# Mutations in an antibody Fv against shikimate kinase

Target, shikimate kinase from Desulfurobacteriaceae: MKDKIVLVGFMGSGKTTVGKLLSKVLKIPFVDLDEEIVKRTNMSIPCIFEKFGEERFREIERKTLVEFLLKPKNLVISTGGGAPTYKNNMELINKNSVSVYLKTDFEKLWERISKDSNRPLVRLGKEKVRDLLKRRLSHYEKAKIIIRTDELTPEEVVKKILPEVS

Starting Fv: VH: QVQLQESGPGLVKPSETLSLTCTVSGGFSEDYYWSWIRQPPGKGLEWIGYISDSGVAEYNPSLRSRVTISVDTSKNQFSLKLSSVTAADTAVYYCARLGVFEKGYGPHFDIWGQGTMVTVSS VL: DIQMTQSPSSLSASVGDRVTITCQASQDINKYLNWYQQKPGKAPKLLIYDATNLKTGVPSRFSGSGSGTDFTFTISSLQPEDIATYYCQQAANKHLTFGLGTKVDIK

Predicted complex (target, then binder):
């Protein structure tokens, strides 16, 4: 059957790990949207922001998202954490895929992301990161499927997704 | 293109409140914080604080007791209030955009206003 | 809070000289150090972010290196328009701090 399965969620929610495992179990390709943006622009995401600014990055992100949503093949797609918040992106995801929000409590997200030196927002402190999640939450919760991941392994998360997409 | 412009009185009496506004042409976004930085004549740069468009702020601890930064998203403005000023608060005041996002480069001030001189004098 | 010790406080050099400025953090700040140029009467301008990354439009004679606590800013061939004060600034935590600056003059 179709279709696209789109994973949304905040940084540290396990989208890549779950997406790769889901891809393996379903035997369909996995696409990381941020990696595709880098490939098509031949620029790192920080470089895109520095050179063109946020609005231009969000338009590139949106165009890339729509391109993969409309491909005539089954895909597991992982979005960047900000993609669902821009314009009608979450509506487009829901119209063209089975969307899955990987919902993790903020404290567990913080435990995961505060160890990652490649996450610059973490440097401004826990409360700034909490505020960003709060601003994004309503967009993520529009997903067709919401999986609370806090007490689940990635394999258990996949087991909860499979009945909803087959 | 984003541009920042400081506005406010150039002269403030001691013990009063210094009040400045920065207008952000191009608007706010979640990937940036909006900062005030000052420079006394002949001296170095001092970070005062920053704020997000949702109102989450952080302040230099040495000024925390006297400083409030606020944001008005409907006007594309953020402001500085510094209470109980003395001659030591005489400085050029800059607003600046602090770039921050989920992955990639660390925070840095990528766009600055031209600065406005504020003199504290009777 | 993280203190930044910047050296030297001032220097004079001839056009064409290699200029080196150092910045030392009171604790490990990883790569999160930025360099700014401030010409007399003007606002500061970002030159280098994350210790080594040259901002778009900045001449290639400017470079940065280092990580952890010790950082170096270099002008490979000093030009007359490079007369300015240069500041390092750490962004490793929520309380941002600047070095005291290095004033660069032409002999």
């Amino acid at each position: 059957m179709k279709d696209k399965i789109v994973l949304v969620g905040f940084m540290g929610s396990g989208k890549t790990t779950v997406g790769k495992l889901l891809s393996k179990v379903l035997k369909i390709p996995f696409v990381d949207l941020d990696e595709e943006i880098v490939k098509r622009t031949n620029m790192s995401i920080p470089c895109i922001f520095e050179k063109f600014g946020e609005e231009r990055f969000r338009e590139i992100e949106r165009k890339t998202l729509v391109e993969f949503l409309l491909k005539p093949k089954n895909l597991v797609i992982s979005t960047g954490g900000g993609a669902p918040t821009y314009k009608n992106n979450m509506e487009l995801i829901n119209k063209n895929s089975v969307s899955v929000y990987l919902k993790t409590d903020f404290e567990k997200l913080w435990e995961r992301i505060s160890k990652d030196s490649n996450r610059p927002l973490v440097r401004l402190g826990k409360e700034k990161v909490r505020d960003l999640l709060k601003r994004r939450l309503s967009h993520y919760e529009k997903a067709k499927i919401i999986i609370r991941t806090d007490e689940l392994t990635p394999e258990e998360v996949v087991k909860k997704i499979l009945p909803e997409v087959s | 293109q984003v541009q920042l412009q400081e506005s406010g009185p150039g002269l403030v009496k001691p013990s009063e409140t210094l009040s400045l506004t920065c207008t952000v042409s191009g608007g706010f976004s979640e990937d940036y914080y909006w900062s005030w930085i000052r420079q006394p004549p002949g001296k170095g740069l001092e970070w005062i604080g920053y704020i997000s468009d949702s109102g989450v702020a952080e302040y230099n601890p040495s000024l925390r007791s006297r400083v409030t930064i606020s944001v008005d998203t409907s006007k594309n403005q953020f402001s500085l209030k510094l209470s109980s000023v003395t001659a030591a608060d005489t400085a050029v005041y800059y607003c600046a955009r602090l770039g921050v996002f989920e992955k990639g480069y660390g925070p840095h001030f990528d766009i600055w206003g031209q600065g406005t001189m504020v003199t504290v004098s009777s | 809070d993280i203190q930044m010790t910047q050296s030297p406080s001032s220097l004079s050099a001839s056009v064409g000289d290699r200029v080196t400025i150092t910045c030392q953090a009171s604790q490990d700040i990883n790569k999160y150090l930025n360099w700014y140029q401030q010409k007399p009467g003007k606002a500061p301008k970002l030159l280098i972010y994350d210790a080594t990354n040259l901002k778009t439009g900045v001449p290639s004679r400017f470079s940065g290196s280092g990580s952890g606590t010790d950082f170096t800013f270099t002008i490979s061939s000093l030009q007359p328009e490079d007369i300015a004060t240069y500041y390092c600034q750490q962004a490793a935590n929520k309380h941002l701090t600047f070095g005291l600056g290095t004033k660069v003059d032409i002999k």

The site included helical residues around F49, E50, E54 and R58, the loop at S117 to R119, and helical residues from P120 to R136. Binder residues are marked VH or VL, and residues without that mark belong to the target. Numbering is sequential along each chain.

All structures and binding effects described here were computed, not measured. Each mutant was made from the best design so far and compared with it, and only improvements were carried forward.

## 1. VL A92Y

VL A92Y, in CDR-L3, came out behind the starting design in the prediction. The alanine had only grazed R123, whereas the tyrosine lay against it and formed a hydrogen bond to it through its own backbone. However, VH Y50 lost contact with L124 and K128, and VH V56 with K128, which may have outweighed the local gain.

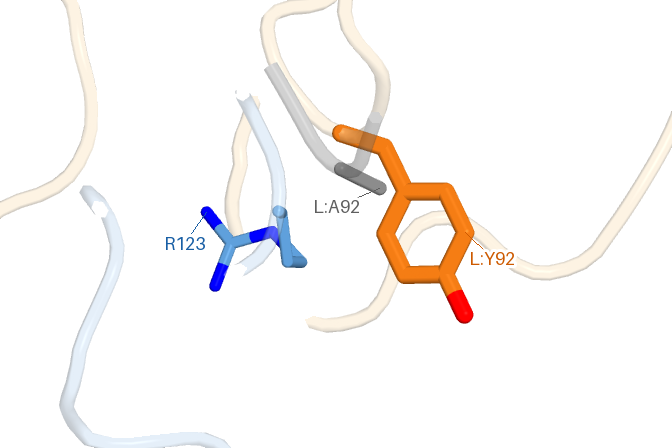
VL A92Y beside R123, with the old side chain in gray, the new one in orange and the target in blue. Only one of the repeated predictions is pictured each time, with dashes for its possible hydrogen bonds; the text follows the consensus of the predictions, so the two can differ.

## 2. VH S29E

The CDR-H1 mutation VH S29E was predicted to be harmful. The serine's hydrogen bond to E54 disappeared, and the glutamate made only marginal contact with R135. A short hydroxyl side chain probably suited the acidic E54 better than another negative charge did.

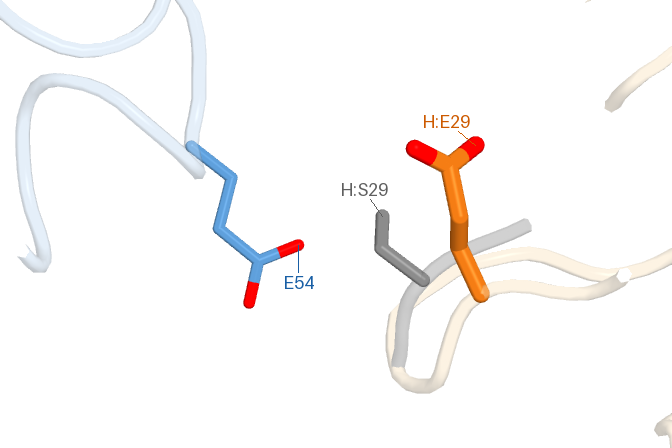
VH S29E shown with target E54.

## 3. VH S52R

With VH S52R in CDR-H2, the mutant came out far behind in the prediction. The serine had just brushed D131. The arginine mutant could not be placed reliably on the target, so its contacts were unknown. A long cation may have been hard to accommodate near K128 and R135.

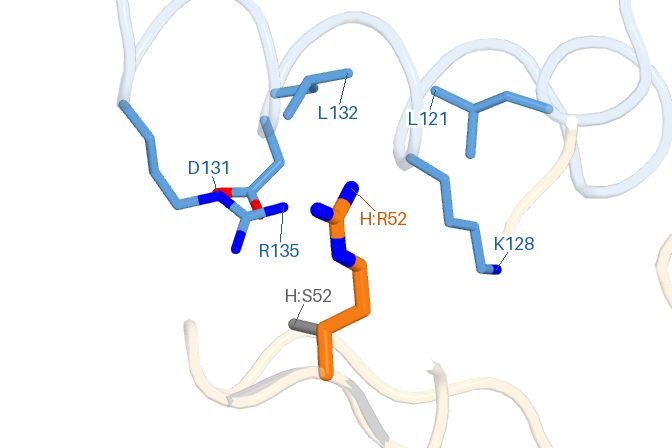
VH S52R laid onto the earlier design's pose, with target L121, K128, D131, L132 and R135.

## 4. VH V56Q

VH V56Q, also in CDR-H2, gave a poorer predicted binder. Valine had rested against K128 and D131. Glutamine kept only D131, and VH Y50 also lost K128. The polar amide was probably a poorer partner than valine for the hydrocarbon stem of that lysine.

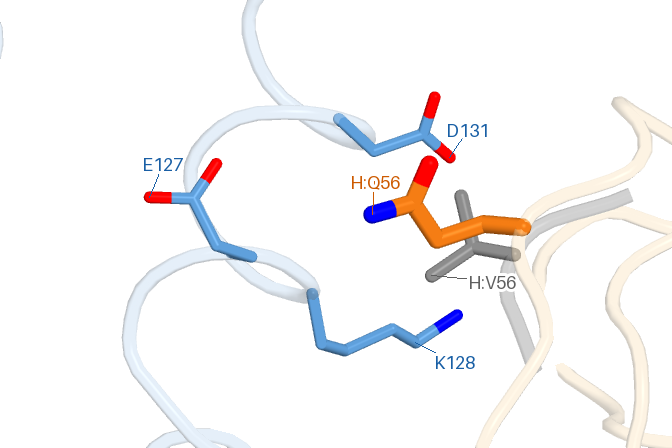
VH V56Q with target E127, K128 and D131.

## 5. VL A91P

VL A91P in CDR-L3 was predicted to be harmless, but brought no advantage and was not kept. A faint contact with R123 gave way to an equally faint one with L124. VH Y50 lost its packing against L124, and VL K94 its backbone hydrogen bond with R123, at no evident net cost.

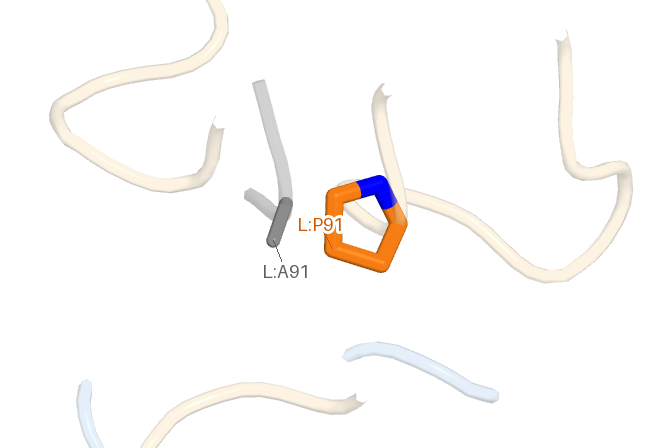
VL A91P, with no target residue near enough to be drawn.

## 6. VH E102D

The CDR-H3 mutant VH E102D came out level in the prediction and was set aside. Glutamate had contacted M11 and formed a salt bridge with R136. The shorter aspartate kept M11, added L121 and paired with R119 instead, so one arginine apparently substituted for the other. New hydrogen bonds from the VH A57 backbone to K128 and from VL N30 to S117, plus VH V100 packing against P120, gave no overall gain.

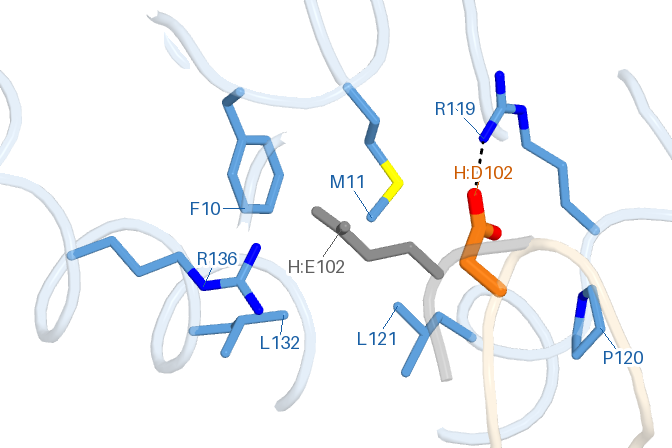
VH E102D among target residues including M11, R119, L121 and R136.

## 7. VL K94E

VL K94E, a charge reversal in CDR-L3, came out ahead in the prediction, and this mutant became the best design so far. Both residues lay against L124 and shared a backbone-to-backbone hydrogen bond with R123. Elsewhere, VH V100 gained contact with P120, VH F101 with F57, and VH E102 with L121. The glutamate formed no salt bridge, but replacing a positive charge near R123 and K128 plausibly improved the electrostatic match.

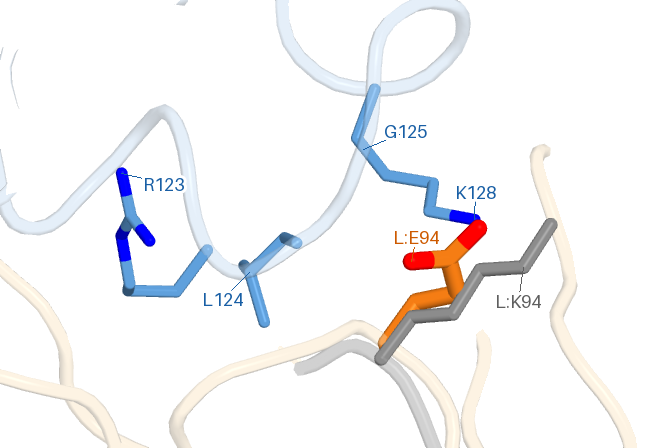
VL K94E with target R123, L124, G125 and K128.

## 8. VH E58K

VH E58K in CDR-H2 was predicted to be harmful to the design carrying VL K94E. The salt bridge with K128 was lost, and the new lysine scarcely reached E127. VH Y50 and VH V56 also left K128, and VH V100 left P120, although VH L98 gained L124. Turning attraction to K128 into repulsion was the likely cause.

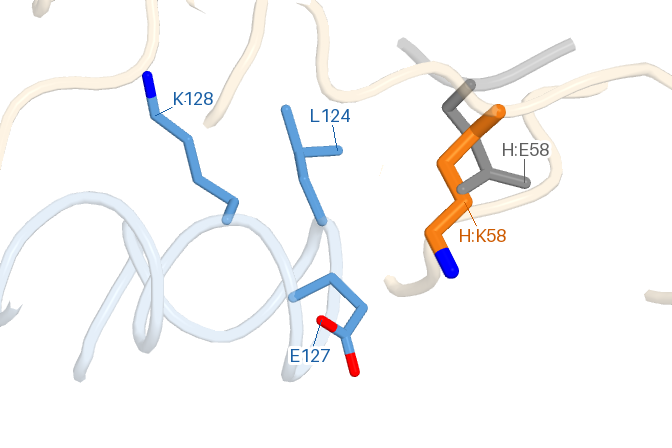
VH E58K with target L124, E127 and K128.

## 9. VL A91S

VL A91S in CDR-L3 made about as good a predicted binder as the best design so far and was not retained. Like alanine, serine only skimmed R123, and its hydroxyl found no partner on the target.

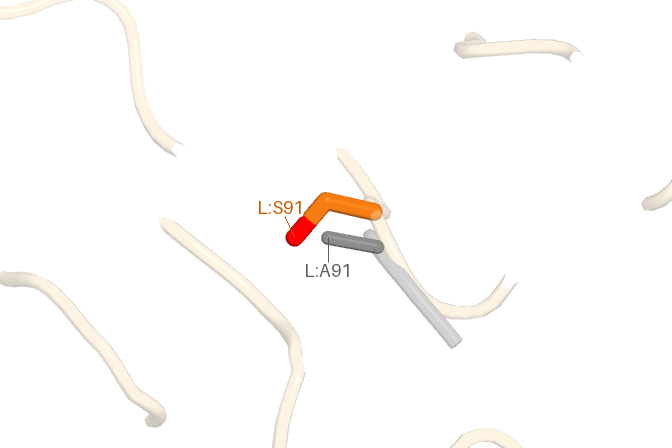
VL A91S, with no target residue close enough to show.

## 10. VH P107I

In CDR-H3, VH P107I was predicted to be helpful and was carried forward with VL K94E. Proline had contacted R123 and L124, and isoleucine extended that contact to P120. The larger branched side chain probably covered this nonpolar patch more fully.

Other contacts shifted too. VH Y33 gained L121, VH K103 gained I45, and VL Y32 added a hydrogen bond to S117, while VH F101 lost I45 and F57, and VH E102 lost L121.

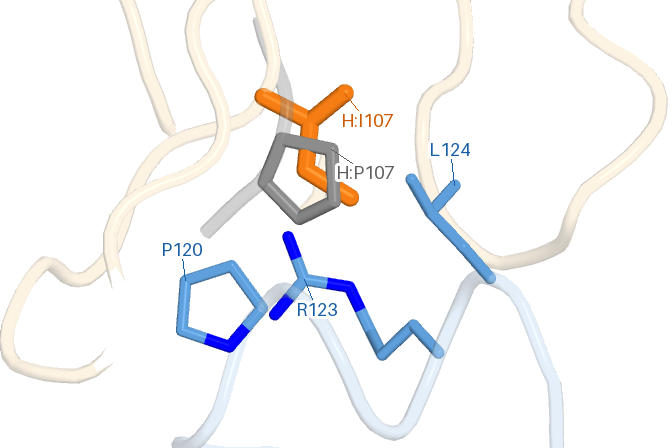
VH P107I with target P120, R123 and L124.

## 11. VH V56L

Adding VH V56L in CDR-H2 produced a better predicted binder, which became the best design so far. Leucine lay against K128 and D131 as valine had. VH E30 regained a salt bridge with R58, while VH Y50 lost L124, VH V100 lost P120, and VL E94 lost its backbone hydrogen bond with R123.

These contacts did not clearly explain the gain. Taken with the glutamine mutant, the result suggested that extra length suited this position when the side chain stayed nonpolar.

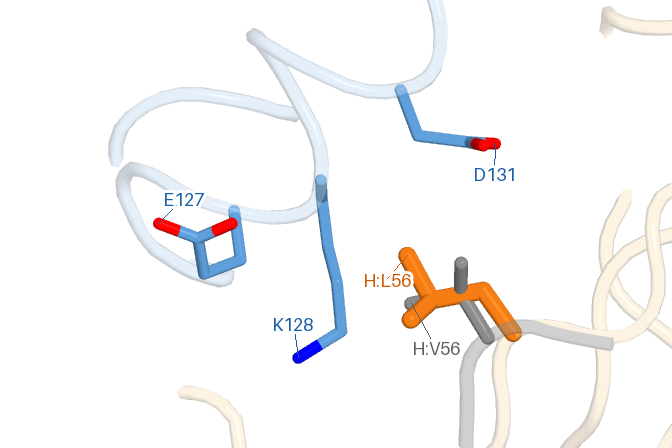
VH V56L with target E127, K128 and D131.

## 12. VL L96F

VL L96F in CDR-L3 came out behind in the prediction. Leucine had made no consistent target contact, whereas phenylalanine reached L124, and VL E94 gained a salt bridge with K128. Against that, VL Y32 lost packing and a hydrogen bond with S117. The ring may have gained its contact by disturbing the fit at the target loop.

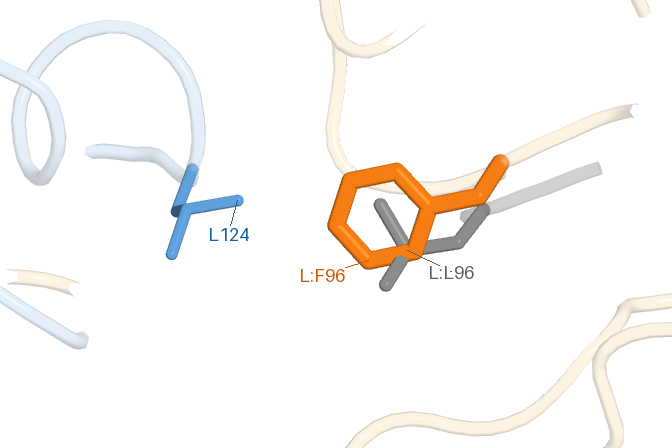
VL L96F beside target L124.

## 13. VL A91F

The CDR-L3 mutant VL A91F was a poorer predicted binder. By this stage the alanine's backbone formed a hydrogen bond to R123, and phenylalanine left only a glancing contact there. VL Y32 also lost its packing with S117 and hydrogen bonds to S117 and N118. Since proline and serine had been tolerated in earlier designs, bulk was the likely problem.

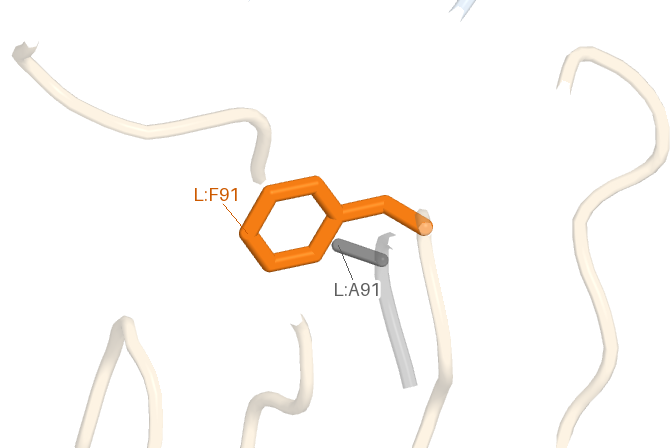
VL A91F, with no target residue within drawing distance.

## 14. VL Y32E

VL Y32E in CDR-L1 was predicted to be neutral, so the tyrosine stayed. It had formed hydrogen bonds with S117 and N118 and leaned against S117 and R123. Glutamate kept only the R123 packing but added a salt bridge to it, while VL A91 lost its backbone hydrogen bond to that arginine. The charge pair seemed to make up for the lost contacts.

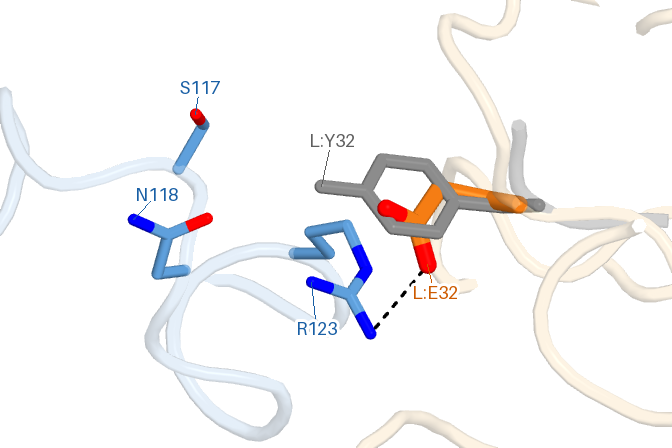
VL Y32E with target S117, N118 and R123.

## 15. VH Y32L

VH Y32L in CDR-H1 gave a far poorer predicted binder. Tyrosine had packed against F49 and E54, but leucine left F49 and hardly reached E54. Its neighbours rearranged, with VH E30 losing its R58 salt bridge and L132 contact, and VH D31 its packing with E54.

New contacts from VH E30 to R135, VH D31 to R136 and VH V100 to P120 did not compensate. The aromatic ring probably both covered the target surface and helped position CDR-H1.

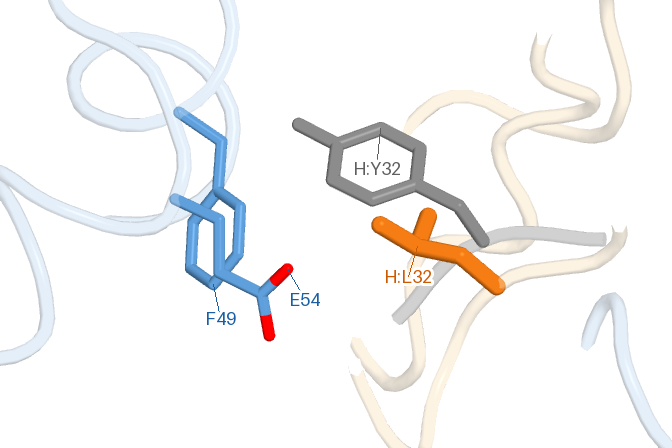
VH Y32L with target F49 and E54.

## 16. VL Y49L

The framework mutation VL Y49L was predicted to be harmful. Tyrosine had lain against E50, which leucine only grazed, presumably for lack of reach and a flat face. VH E30 also lost its R58 salt bridge and VH S54 its packing with R135, although VH V100 gained P120.

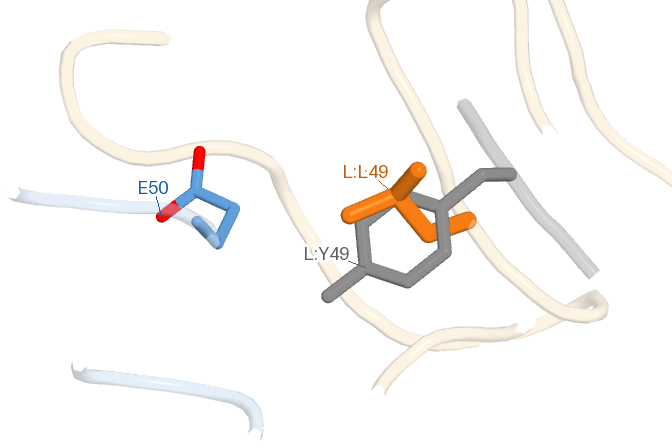
VL Y49L beside target E50.

## 17. VH F101Y

VH F101Y in CDR-H3 came out behind in the prediction. Phenylalanine had nestled among I45, F49 and F57 in the best design so far, whereas tyrosine kept only F49. VH K103 lost I45 as well, while VH V100 gained P120. The added hydroxyl was probably too polar or too bulky for this hydrophobic cluster.

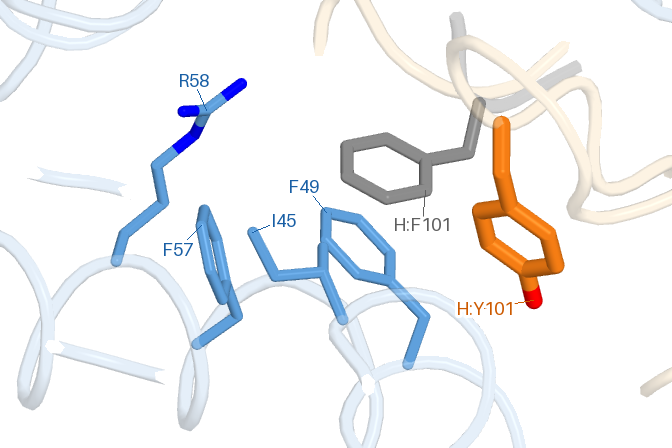
VH F101Y with target I45, F49, F57 and R58.

## The final design

The best design overall combined VL K94E, VH P107I and VH V56L. It came out far ahead of the starting Fv in the prediction, and its interface was modelled with confidence.

Final Fv: VH: QVQLQESGPGLVKPSETLSLTCTVSGGFSEDYYWSWIRQPPGKGLEWIGYISDSGLAEYNPSLRSRVTISVDTSKNQFSLKLSSVTAADTAVYYCARLGVFEKGYGIHFDIWGQGTMVTVSS VL: DIQMTQSPSSLSASVGDRVTITCQASQDINKYLNWYQQKPGKAPKLLIYDATNLKTGVPSRFSGSGSGTDFTFTISSLQPEDIATYYCQQAANEHLTFGLGTKVDIK

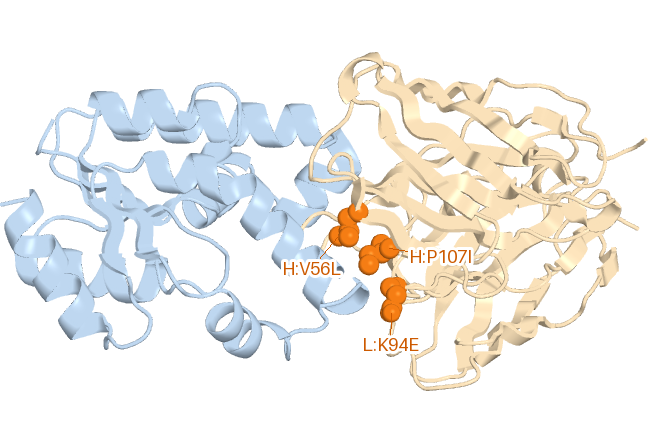
The final complex, with the target in pale blue, the binder in pale orange and the side chains changed from the start as orange spheres.

## What this target wants from a binder

The predictions favored aromatic rings around F49: phenylalanine at VH 101 against I45, F49 and F57, tyrosine at VH 32 against F49 and E54, and tyrosine at VL 49 against E50. Across the site, they favored aliphatic side chains, with isoleucine at VH 107 covering P120, R123 and L124, and leucine at VH 56 beside K128 and D131.

Acidic residues suited the target's basic surface, notably glutamate at VH 58 and VL 94. VH 102 accepted either acid, and VL 32 accepted tyrosine or glutamate. VH E30, VH D31 and VH D53 also formed modelled salt bridges with target arginines, although no mutation tested them.

The predictions most strongly disfavored arginine at VH 52 and leucine at VH 32. They also argued against glutamate at VH 29, glutamine at VH 56, lysine at VH 58, tyrosine at VH 101, leucine at VL 49, and large aromatic rings at VL 91, 92 or 96, even where a ring added a contact of its own.